The target was the sporulation inhibitor of replication protein SirA, from Bacillaceae.

Target sequence: MRHYELYIFEEDVARQYYGQESKLFYLFLEHEKARGPQKEILRKQIEYITKPIPSLFLQQKLKQDLLKLEGYKKKKNTHVIDISDRDSKAELVIGSDALYLTADGSFDVETMFFEILRKCEPTFFAFTIEEHRYGWLKPMKQEDLLRTTQV

Starting minibinder sequence: MKPEEILKLSKEELKEYVKKSPDPKEAFKQAANYIGGGPGPFSDLSPEEKYEFFKKMLPDDLKEVINE

This is the structural model for those sequences.
Amino acid sequence: MRHYELYIFEEDVARQYYGQESKLFYLFLEHEKARGPQKEILRKQIEYITKPIPSLFLQQKLKQDLLKLEGYKKKKNTHVIDISDRDSKAELVIGSDALYLTADGSFDVETMFFEILRKCEPTFFAFTIEEHRYGWLKPMKQEDLLRTTQV
Amino acid sequence: MKPEEILKLSKEELKEYVKKSPDPKEAFKQAANYIGGGPGPFSDLSPEEKYEFFKKMLPDDLKEVINE
Repeated sequence: MRHYELYIFEEDVARQYYGQESKLFYLFLEHEKARGPQKEILRKQIEYITKPIPSLFLQQKLKQDLLKLEGYKKKKNTHVIDISDRDSKAELVIGSDALYLTADGSFDVETMFFEILRKCEPTFFAFTIEEHRYGWLKPMKQEDLLRTTQV
Repeated sequence: MKPEEILKLSKEELKEYVKKSPDPKEAFKQAANYIGGGPGPFSDLSPEEKYEFFKKMLPDDLKEVINE
């Protein structure tokens, strides 16, 4: 069972922390562990460095791209791909501030969602707390990194 | 304003608070330093670096108010 969270990062943050993705991941890890006032401060940091999910647009784009896929179904904010002949399933929940994705089975069904999502927003960041894996859905070009103004 | 009150503000409410302050630049700088001073990747930044980092994410009209 694989559990992913996906956030859209502010473009300036994604550029500044490119190559330092572990720092971005540890922010979410520390937030998960934190309690009380420290948890609220970390939540504010996350809120200020990320963008809201464009929920209506993503709902429509996912439906459009997956409509003819056998095993796809949608209910409200939830999109499911179930490939029964490979015993593999993925479920994507669209929240206001993040996406939540679960995947199970030997076939990487979640990649069907990732390929659509990376076309929608250039700064999607995906991570799994349990497996300590993280990364951008779309790699940033070297030229874009060099365009960052000196501070 | 008290630090715990800043944590209760939404992103939009914080923008309005800063706009109404007698000194919008100082108000935003204090908020940025409080939020960036907690645990997380920003704790190693100086007070001025925290201010500049979080200012980049503001809409242009608020940046103009903060810059003069």

Every structure and binding outcome described here came from computation rather than experiment.

## Trial 1: Y51F

Y51F, in the binder's fourth helix, left predicted affinity about the same. Neither tyrosine nor phenylalanine made a consistent contact with SirA, so the lost hydroxyl apparently had no role at the interface. The starting design remained the template, the running best on which each new substitution was made.

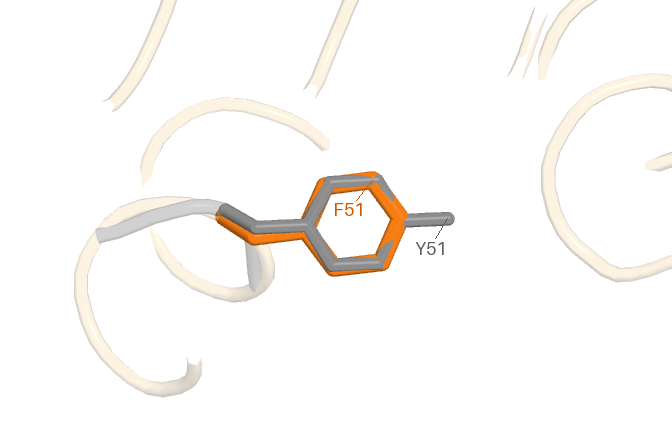
Binder Y51F, with the old side chain gray and the new one orange; target residues, blue in other close-ups, are too distant to appear. In every panel, a dashed line is a polar contact in that particular model; the text follows the consensus of the predictions, so the two can differ.

## Trial 2: S10Y

With S10Y, in the loop before the binder's second helix, the modelled interface deteriorated sharply. The serine had only grazed target K44, E47 and Y48, and the tyrosine variant could not be placed reliably. A large ring probably did not fit so close to the target helix. The template was unchanged.

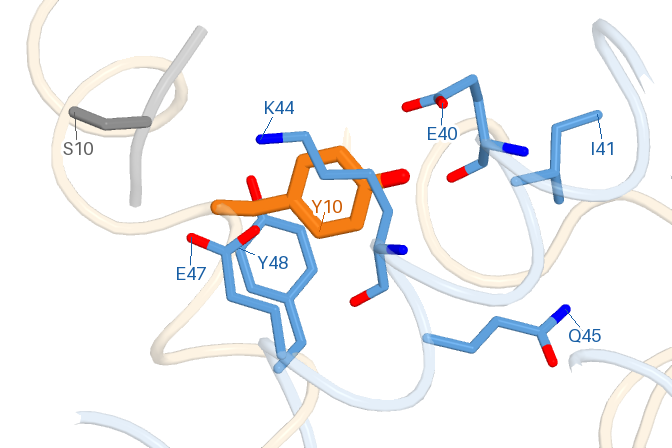
Binder S10Y, laid onto the template's pose near target K44, E47 and Y48.

## Trial 3: Y34W

Y34W, in the binder's third helix, scored below the template and was dropped. The tyrosine had made only a glancing contact with target I41, and with tryptophan the binding arrangement became uncertain. The larger indole may have been hard to accommodate at this edge of the interface.

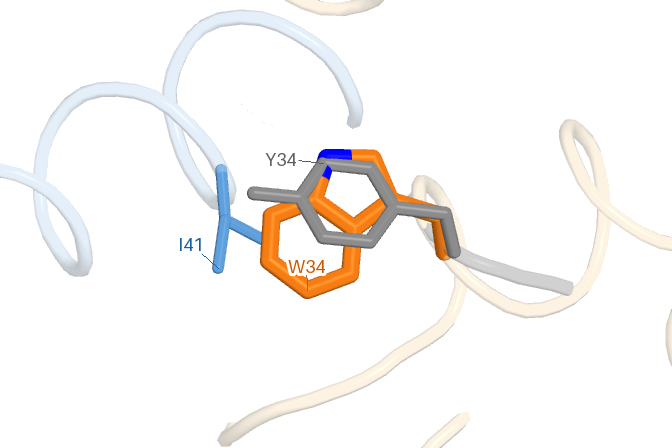
Binder Y34W beside target I41.

## Trial 4: L14F/G36L

L14F/G36L, in the binder's second and third helices, increased predicted affinity and became the template. F14 rested against target Y48 as the leucine had, while L36, like the glycine, only brushed target Q45. Elsewhere, binder K11 gained a hydrogen bond to the backbone of target E47, binder P39 gained contact with target I41, and binder I35 lost contact with target Y48.

An aromatic ring may have suited the target tyrosine, and leucine generally supports a helix better than glycine does. Neither substitution was tried alone, so the gain belonged to the pair.

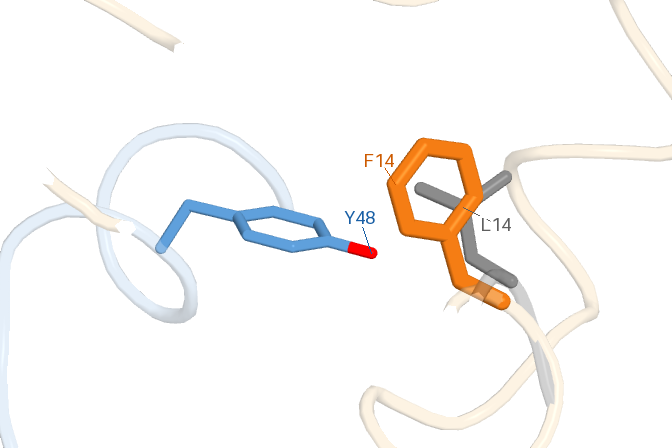
Binder L14F beside target Y48.

## Trial 5: K11G/M57E

K11G/M57E, in the binder's second and fourth helices, was computed to be strongly unfavorable and was discarded. K11 had lain against target E47 and Y48 and hydrogen-bonded to the E47 backbone, while M57 had packed against target V13, Y48 and I49. No dependable complex emerged for the variant. Removing the lysine side chain, putting a charge against a hydrophobic patch, or both could have been responsible.

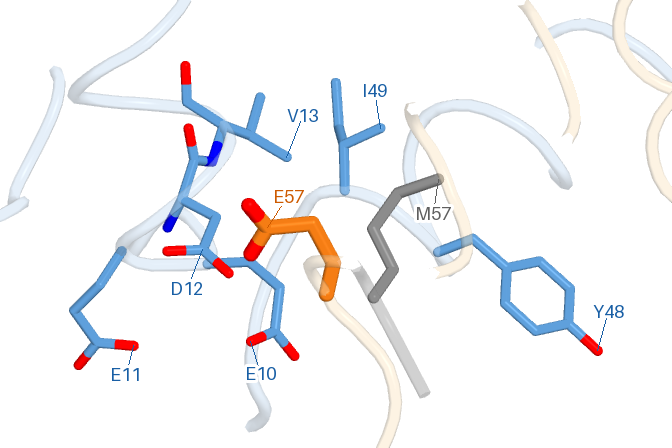
Binder M57E, laid onto the template's pose near target E10, V13, Y48 and I49.

## Trial 6: P39N

Predicted affinity decreased with P39N, in the loop after the binder's third helix. The proline had fitted against target Q38, I41 and L42, with its backbone hydrogen-bonded to target Q45, whereas the asparagine variant had no well-defined placement. A flexible, polar residue probably replaced neither the ring's nonpolar surface nor its restraint on the loop. The template kept P39.

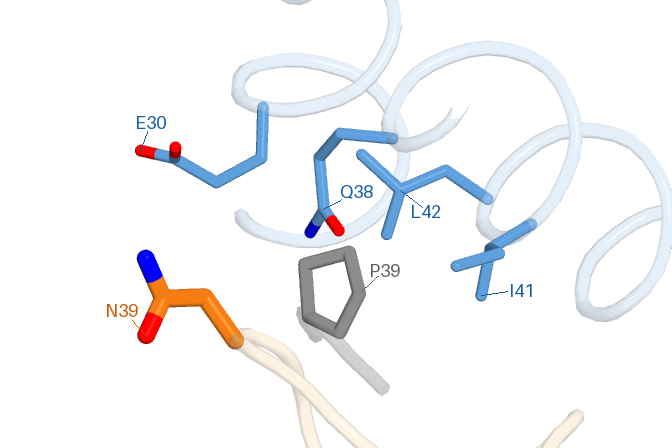
Binder P39N among target E30, Q38, I41 and L42.

## Trial 7: F14W

The substitution F14W, in the binder's second helix, scored below the template. Phenylalanine had leaned on target Y48, but the tryptophan model was too uncertain to assign contacts. Since both leucine and phenylalanine had packed there, the indole may have exceeded the available room. F14 was retained.

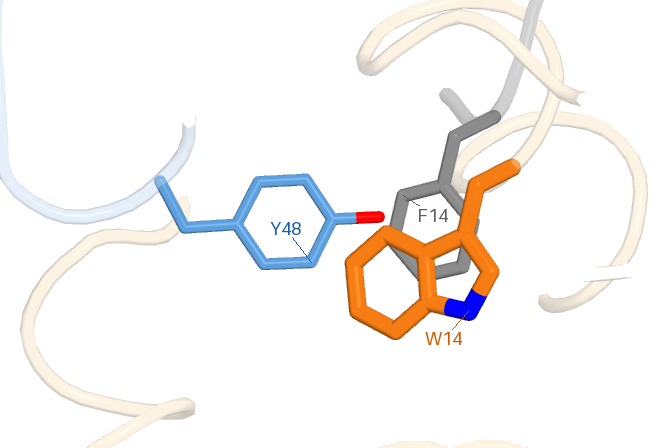
Binder F14W next to target Y48.

## Trial 8: M57W

The modelled interface deteriorated with M57W, in the binder's fourth helix. Methionine had reached target V13, Y48 and I49, while tryptophan kept only Y48, and binder K11 lost its hydrogen bond to the target E47 backbone. A flexible chain seemed to follow this hydrophobic surface better than a rigid ring. M57 stayed in the template.

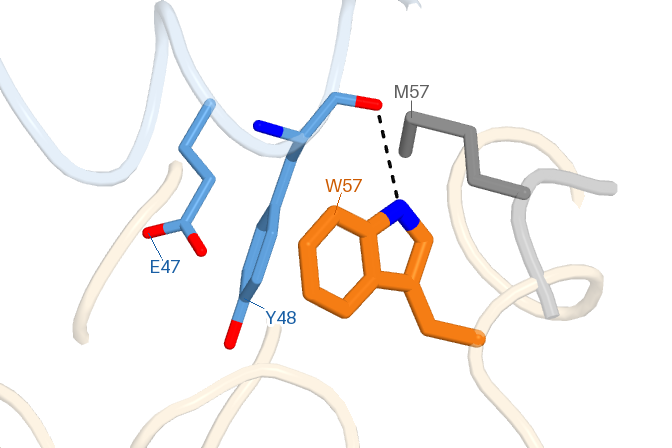
Binder M57W near target E47 and Y48, with the old binder laid onto the new pose.

## Trial 9: K56L

K56L, also in the binder's fourth helix, was computed to be favorable and was carried forward. Leucine kept the lysine's packing against target D12 but gave up its hydrogen bond to target Q16. Binder F42 also lost contact with target Q45 and I49, as did binder F53 with target Q16. These losses did not explain the gain, though they suggested that the lysine's hydrogen bond was dispensable.

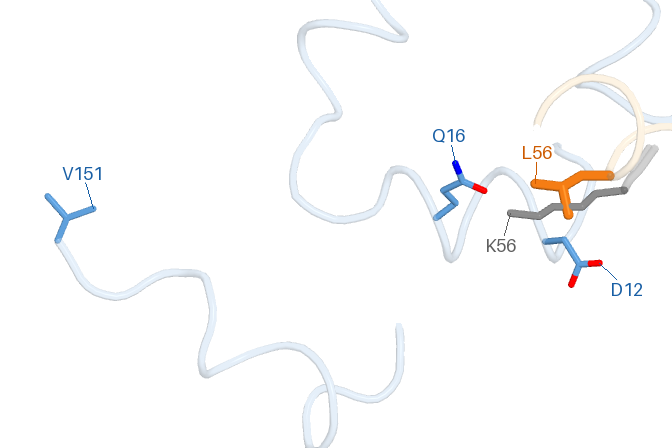
Binder K56L with target D12, Q16 and V151.

## Trial 10: L45F/F53W

L45F/F53W, in the binder's fourth helix and the loop leading into it, scored far below the template and was set aside. Loop residue L45 had just skimmed target Y17, while F53 had sat against target V13, Y17 and I49. The variant's position on SirA was unresolved. Enlarging two side chains near Y17 may have caused crowding, but their separate effects were unknown.

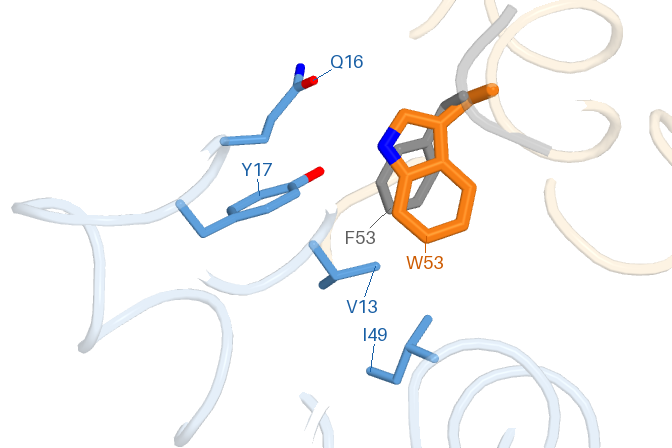
Binder F53W among target V13, Q16, Y17 and I49.

## Trial 11: L7W

L7W, in the binder's first helix, brought a large decrease in predicted affinity. The leucine had nestled against target E40, I41 and K44, with a backbone hydrogen bond to K44. Tryptophan gave no trustworthy arrangement, perhaps because its bulk prevented the close approach that this bond required. The template kept L7.

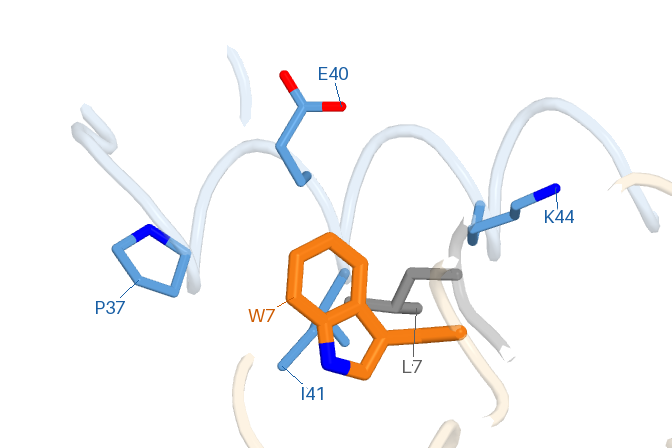
Binder L7W beside target P37, E40, I41 and K44.

## Trial 12: G40H/M57Y

With G40H/M57Y, the modelled interface deteriorated severely, and the pair was rejected. Binder G40, in the loop after the third helix, had made a backbone hydrogen bond to target E30, and binder M57 had contacted target Y48 and I49. The variant's contacts could not be established. Histidine may have distorted the loop, or tyrosine may have fitted poorly where tryptophan had also been unfavorable.

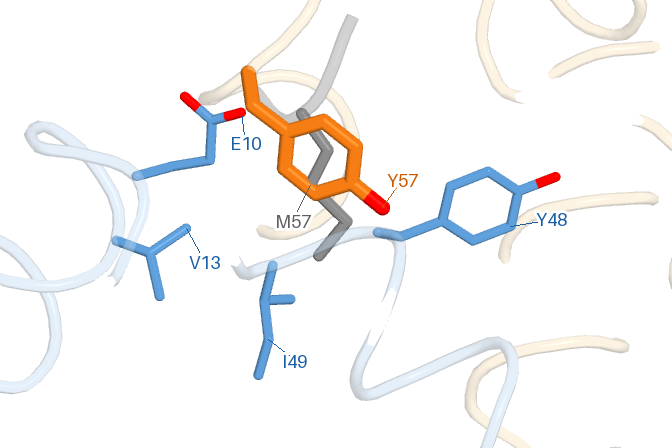
Binder M57Y near target E10, V13, Y48 and I49.

## Trial 13: P41K/L58M

P41K/L58M, in the loops flanking the binder's fourth helix, was computed to be highly unfavorable and was not kept. P41 had rested on target K23 and L27, whereas L58 had no lasting target contact. The variant lacked a reliable binding mode. Replacing a rigid proline with a positive charge near K23 was a plausible cause, although an effect of L58M on the fold could not be excluded.

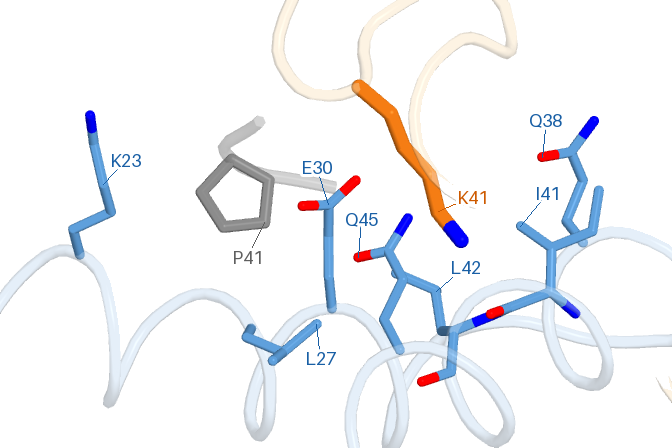
Binder P41K, laid onto the template's pose near target K23, L27 and E30.

## Trial 14: Y34V

Y34V, in the binder's third helix, scored about level with the template, which stayed as it was. Valine lost the tyrosine's faint contact with target I41, and a salt bridge appeared between binder K63 and target D12. Taken with Y34W, this suggested that the position needed no aromatic ring and tolerated shrinking better than growth.

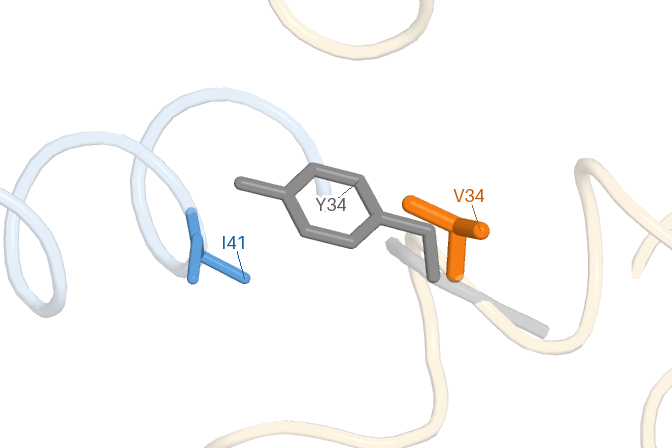
Binder Y34V beside target I41.

## Trial 15: F54L

F54L, in the binder's fourth helix, decreased predicted affinity and was dropped. Both side chains packed against target Y48, and the variant even added contacts from binder I35 to target Q45 and from binder M57 to target E10. The contacts alone did not account for the decline. The broader phenyl ring may have matched Y48 better or supported the binder's own core.

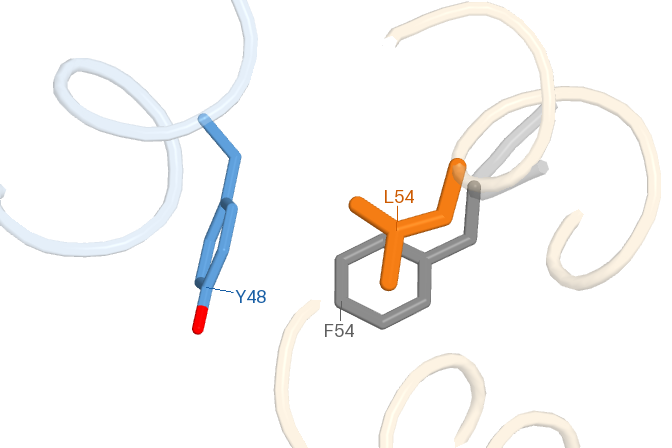
Binder F54L next to target Y48.

## Trial 16: I66L

The modelled interface improved with I66L, in the binder's fifth helix, and this variant became the template. Neither residue touched SirA consistently, so contacts offered no explanation. Any benefit was probably indirect, through leucine's greater helix preference or through packing within the binder.

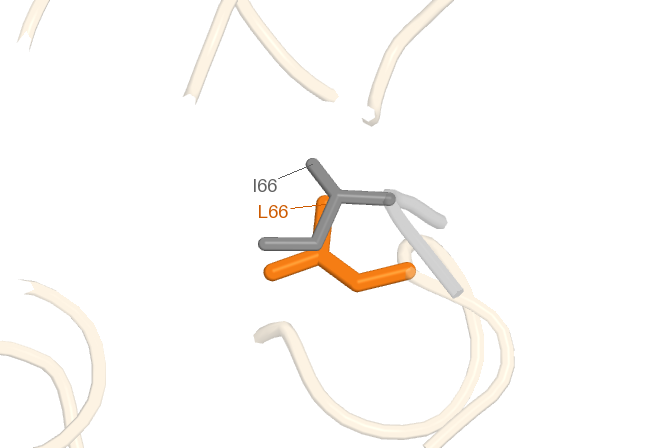
Binder I66L, with no target residue near enough to be drawn.

## Trial 17: S10Y/M57W

Predicted affinity decreased steeply with S10Y/M57W, leaving the template unchanged. Binder loop residue S10 had lightly touched target K44, E47 and Y48, and binder M57, in the fourth helix, had lain against target Y48 and I49. No convincing complex was obtained for the pair. Each substitution had been unfavorable alone on an earlier template, so added bulk at both sites probably contributed.

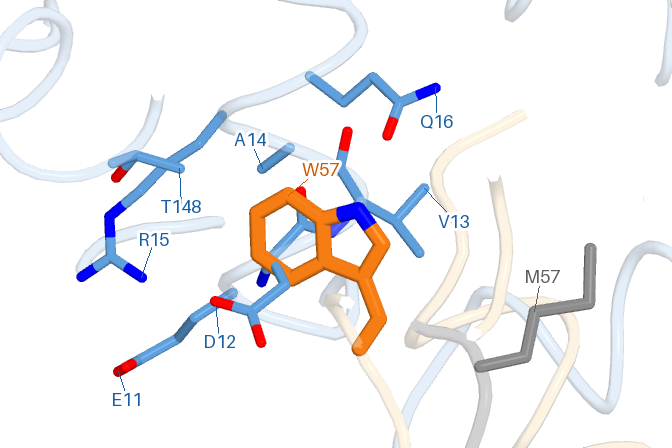
Binder M57W, laid onto the template's pose, with target residues including D12, V13 and Q16.

## Trial 18: F53Y

F53Y, in the binder's fourth helix, scored far below the template and was discarded. Phenylalanine had packed against target V13 and Y17, whereas the tyrosine variant could not be positioned with confidence. The only addition was a hydroxyl, which may have lacked either room or a hydrogen-bonding partner on this largely nonpolar patch.

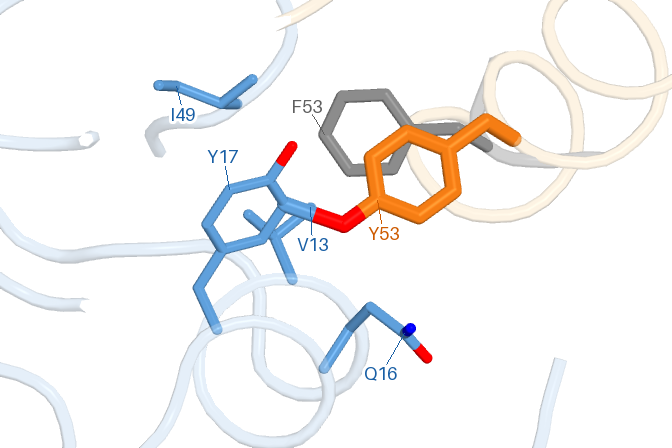
Binder F53Y among target V13, Q16, Y17 and I49.

## Trial 19: F53L

At the same binder position, F53L increased predicted affinity and was adopted. Leucine kept the contact with target Y17 and lost the one with target V13, while binder F42 regained contact with target I49. A smaller hydrophobic side chain may have let its neighbors settle more closely. That reading also fitted the unfavorable outcomes with tyrosine and, less directly, with the pair containing F53W.

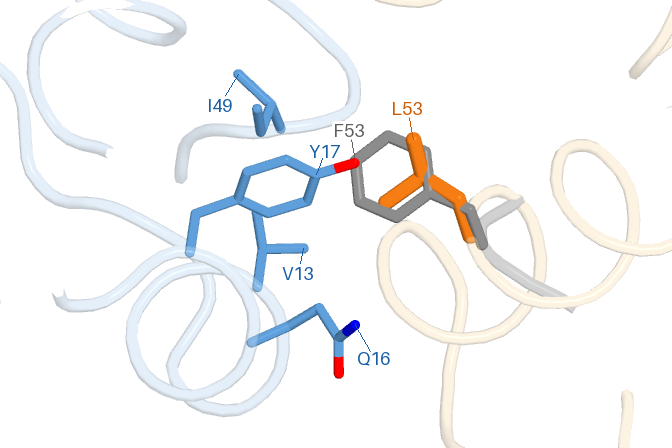
Binder F53L among target V13, Q16, Y17 and I49.

## The resulting design

The best design overall came from trial 19 and carried L14F/G36L/F53L/K56L/I66L. It scored far above the starting design, and its interface was predicted with confidence.

Final sequence: MKPEEILKLSKEEFKEYVKKSPDPKEAFKQAANYILGGPGPFSDLSPEEKYELFKLMLPDDLKEVLNE

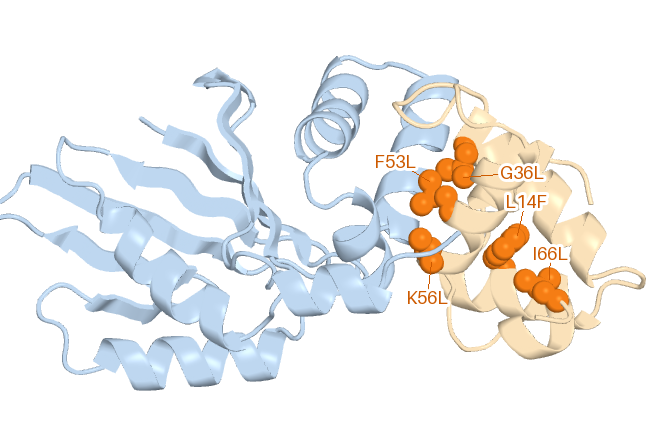
The final complex, with SirA pale blue, the binder pale orange and the side chains that differ from the start as orange spheres.

## What the predictions favored

The predictions favored closely fitted hydrophobic side chains along the target helix running through Q38 to I49. Binder L7 packed against target E40, I41 and K44, binder I35 against K44 and Q45, and binder L36 against Q45. Target Y48 was surrounded by binder K11, F14, F54 and M57. Here phenylalanine was preferred to tryptophan at 14 and to leucine at 54, and flexible methionine was preferred to tryptophan at 57. Polar contacts included a salt bridge from binder K11 to target E10 and backbone hydrogen bonds from binder L7 and L9 to target K44.

The binder loop from P39 to F42 covered target Y17, K23, L27, Q38, I41, L42 and I49, and its backbone hydrogen-bonded to target E30 and Q45. Proline was favored over asparagine at 39. Glycine at 40 and proline at 41 also appeared worth keeping, although, like K11, they were changed only in pairs. Leucine was favored at binder 53, facing target Y17, at binder 56, facing target D12 and Q16, and at binder 66, away from the interface.

The clearest thing to avoid was added aromatic bulk: tryptophan at binder 7, 14, 34 or 57 and tyrosine at 10 or 53 each decreased predicted affinity. New charges at binder 41 and 57, next to nonpolar target surface, also looked unfavorable, on the weaker evidence of paired substitutions.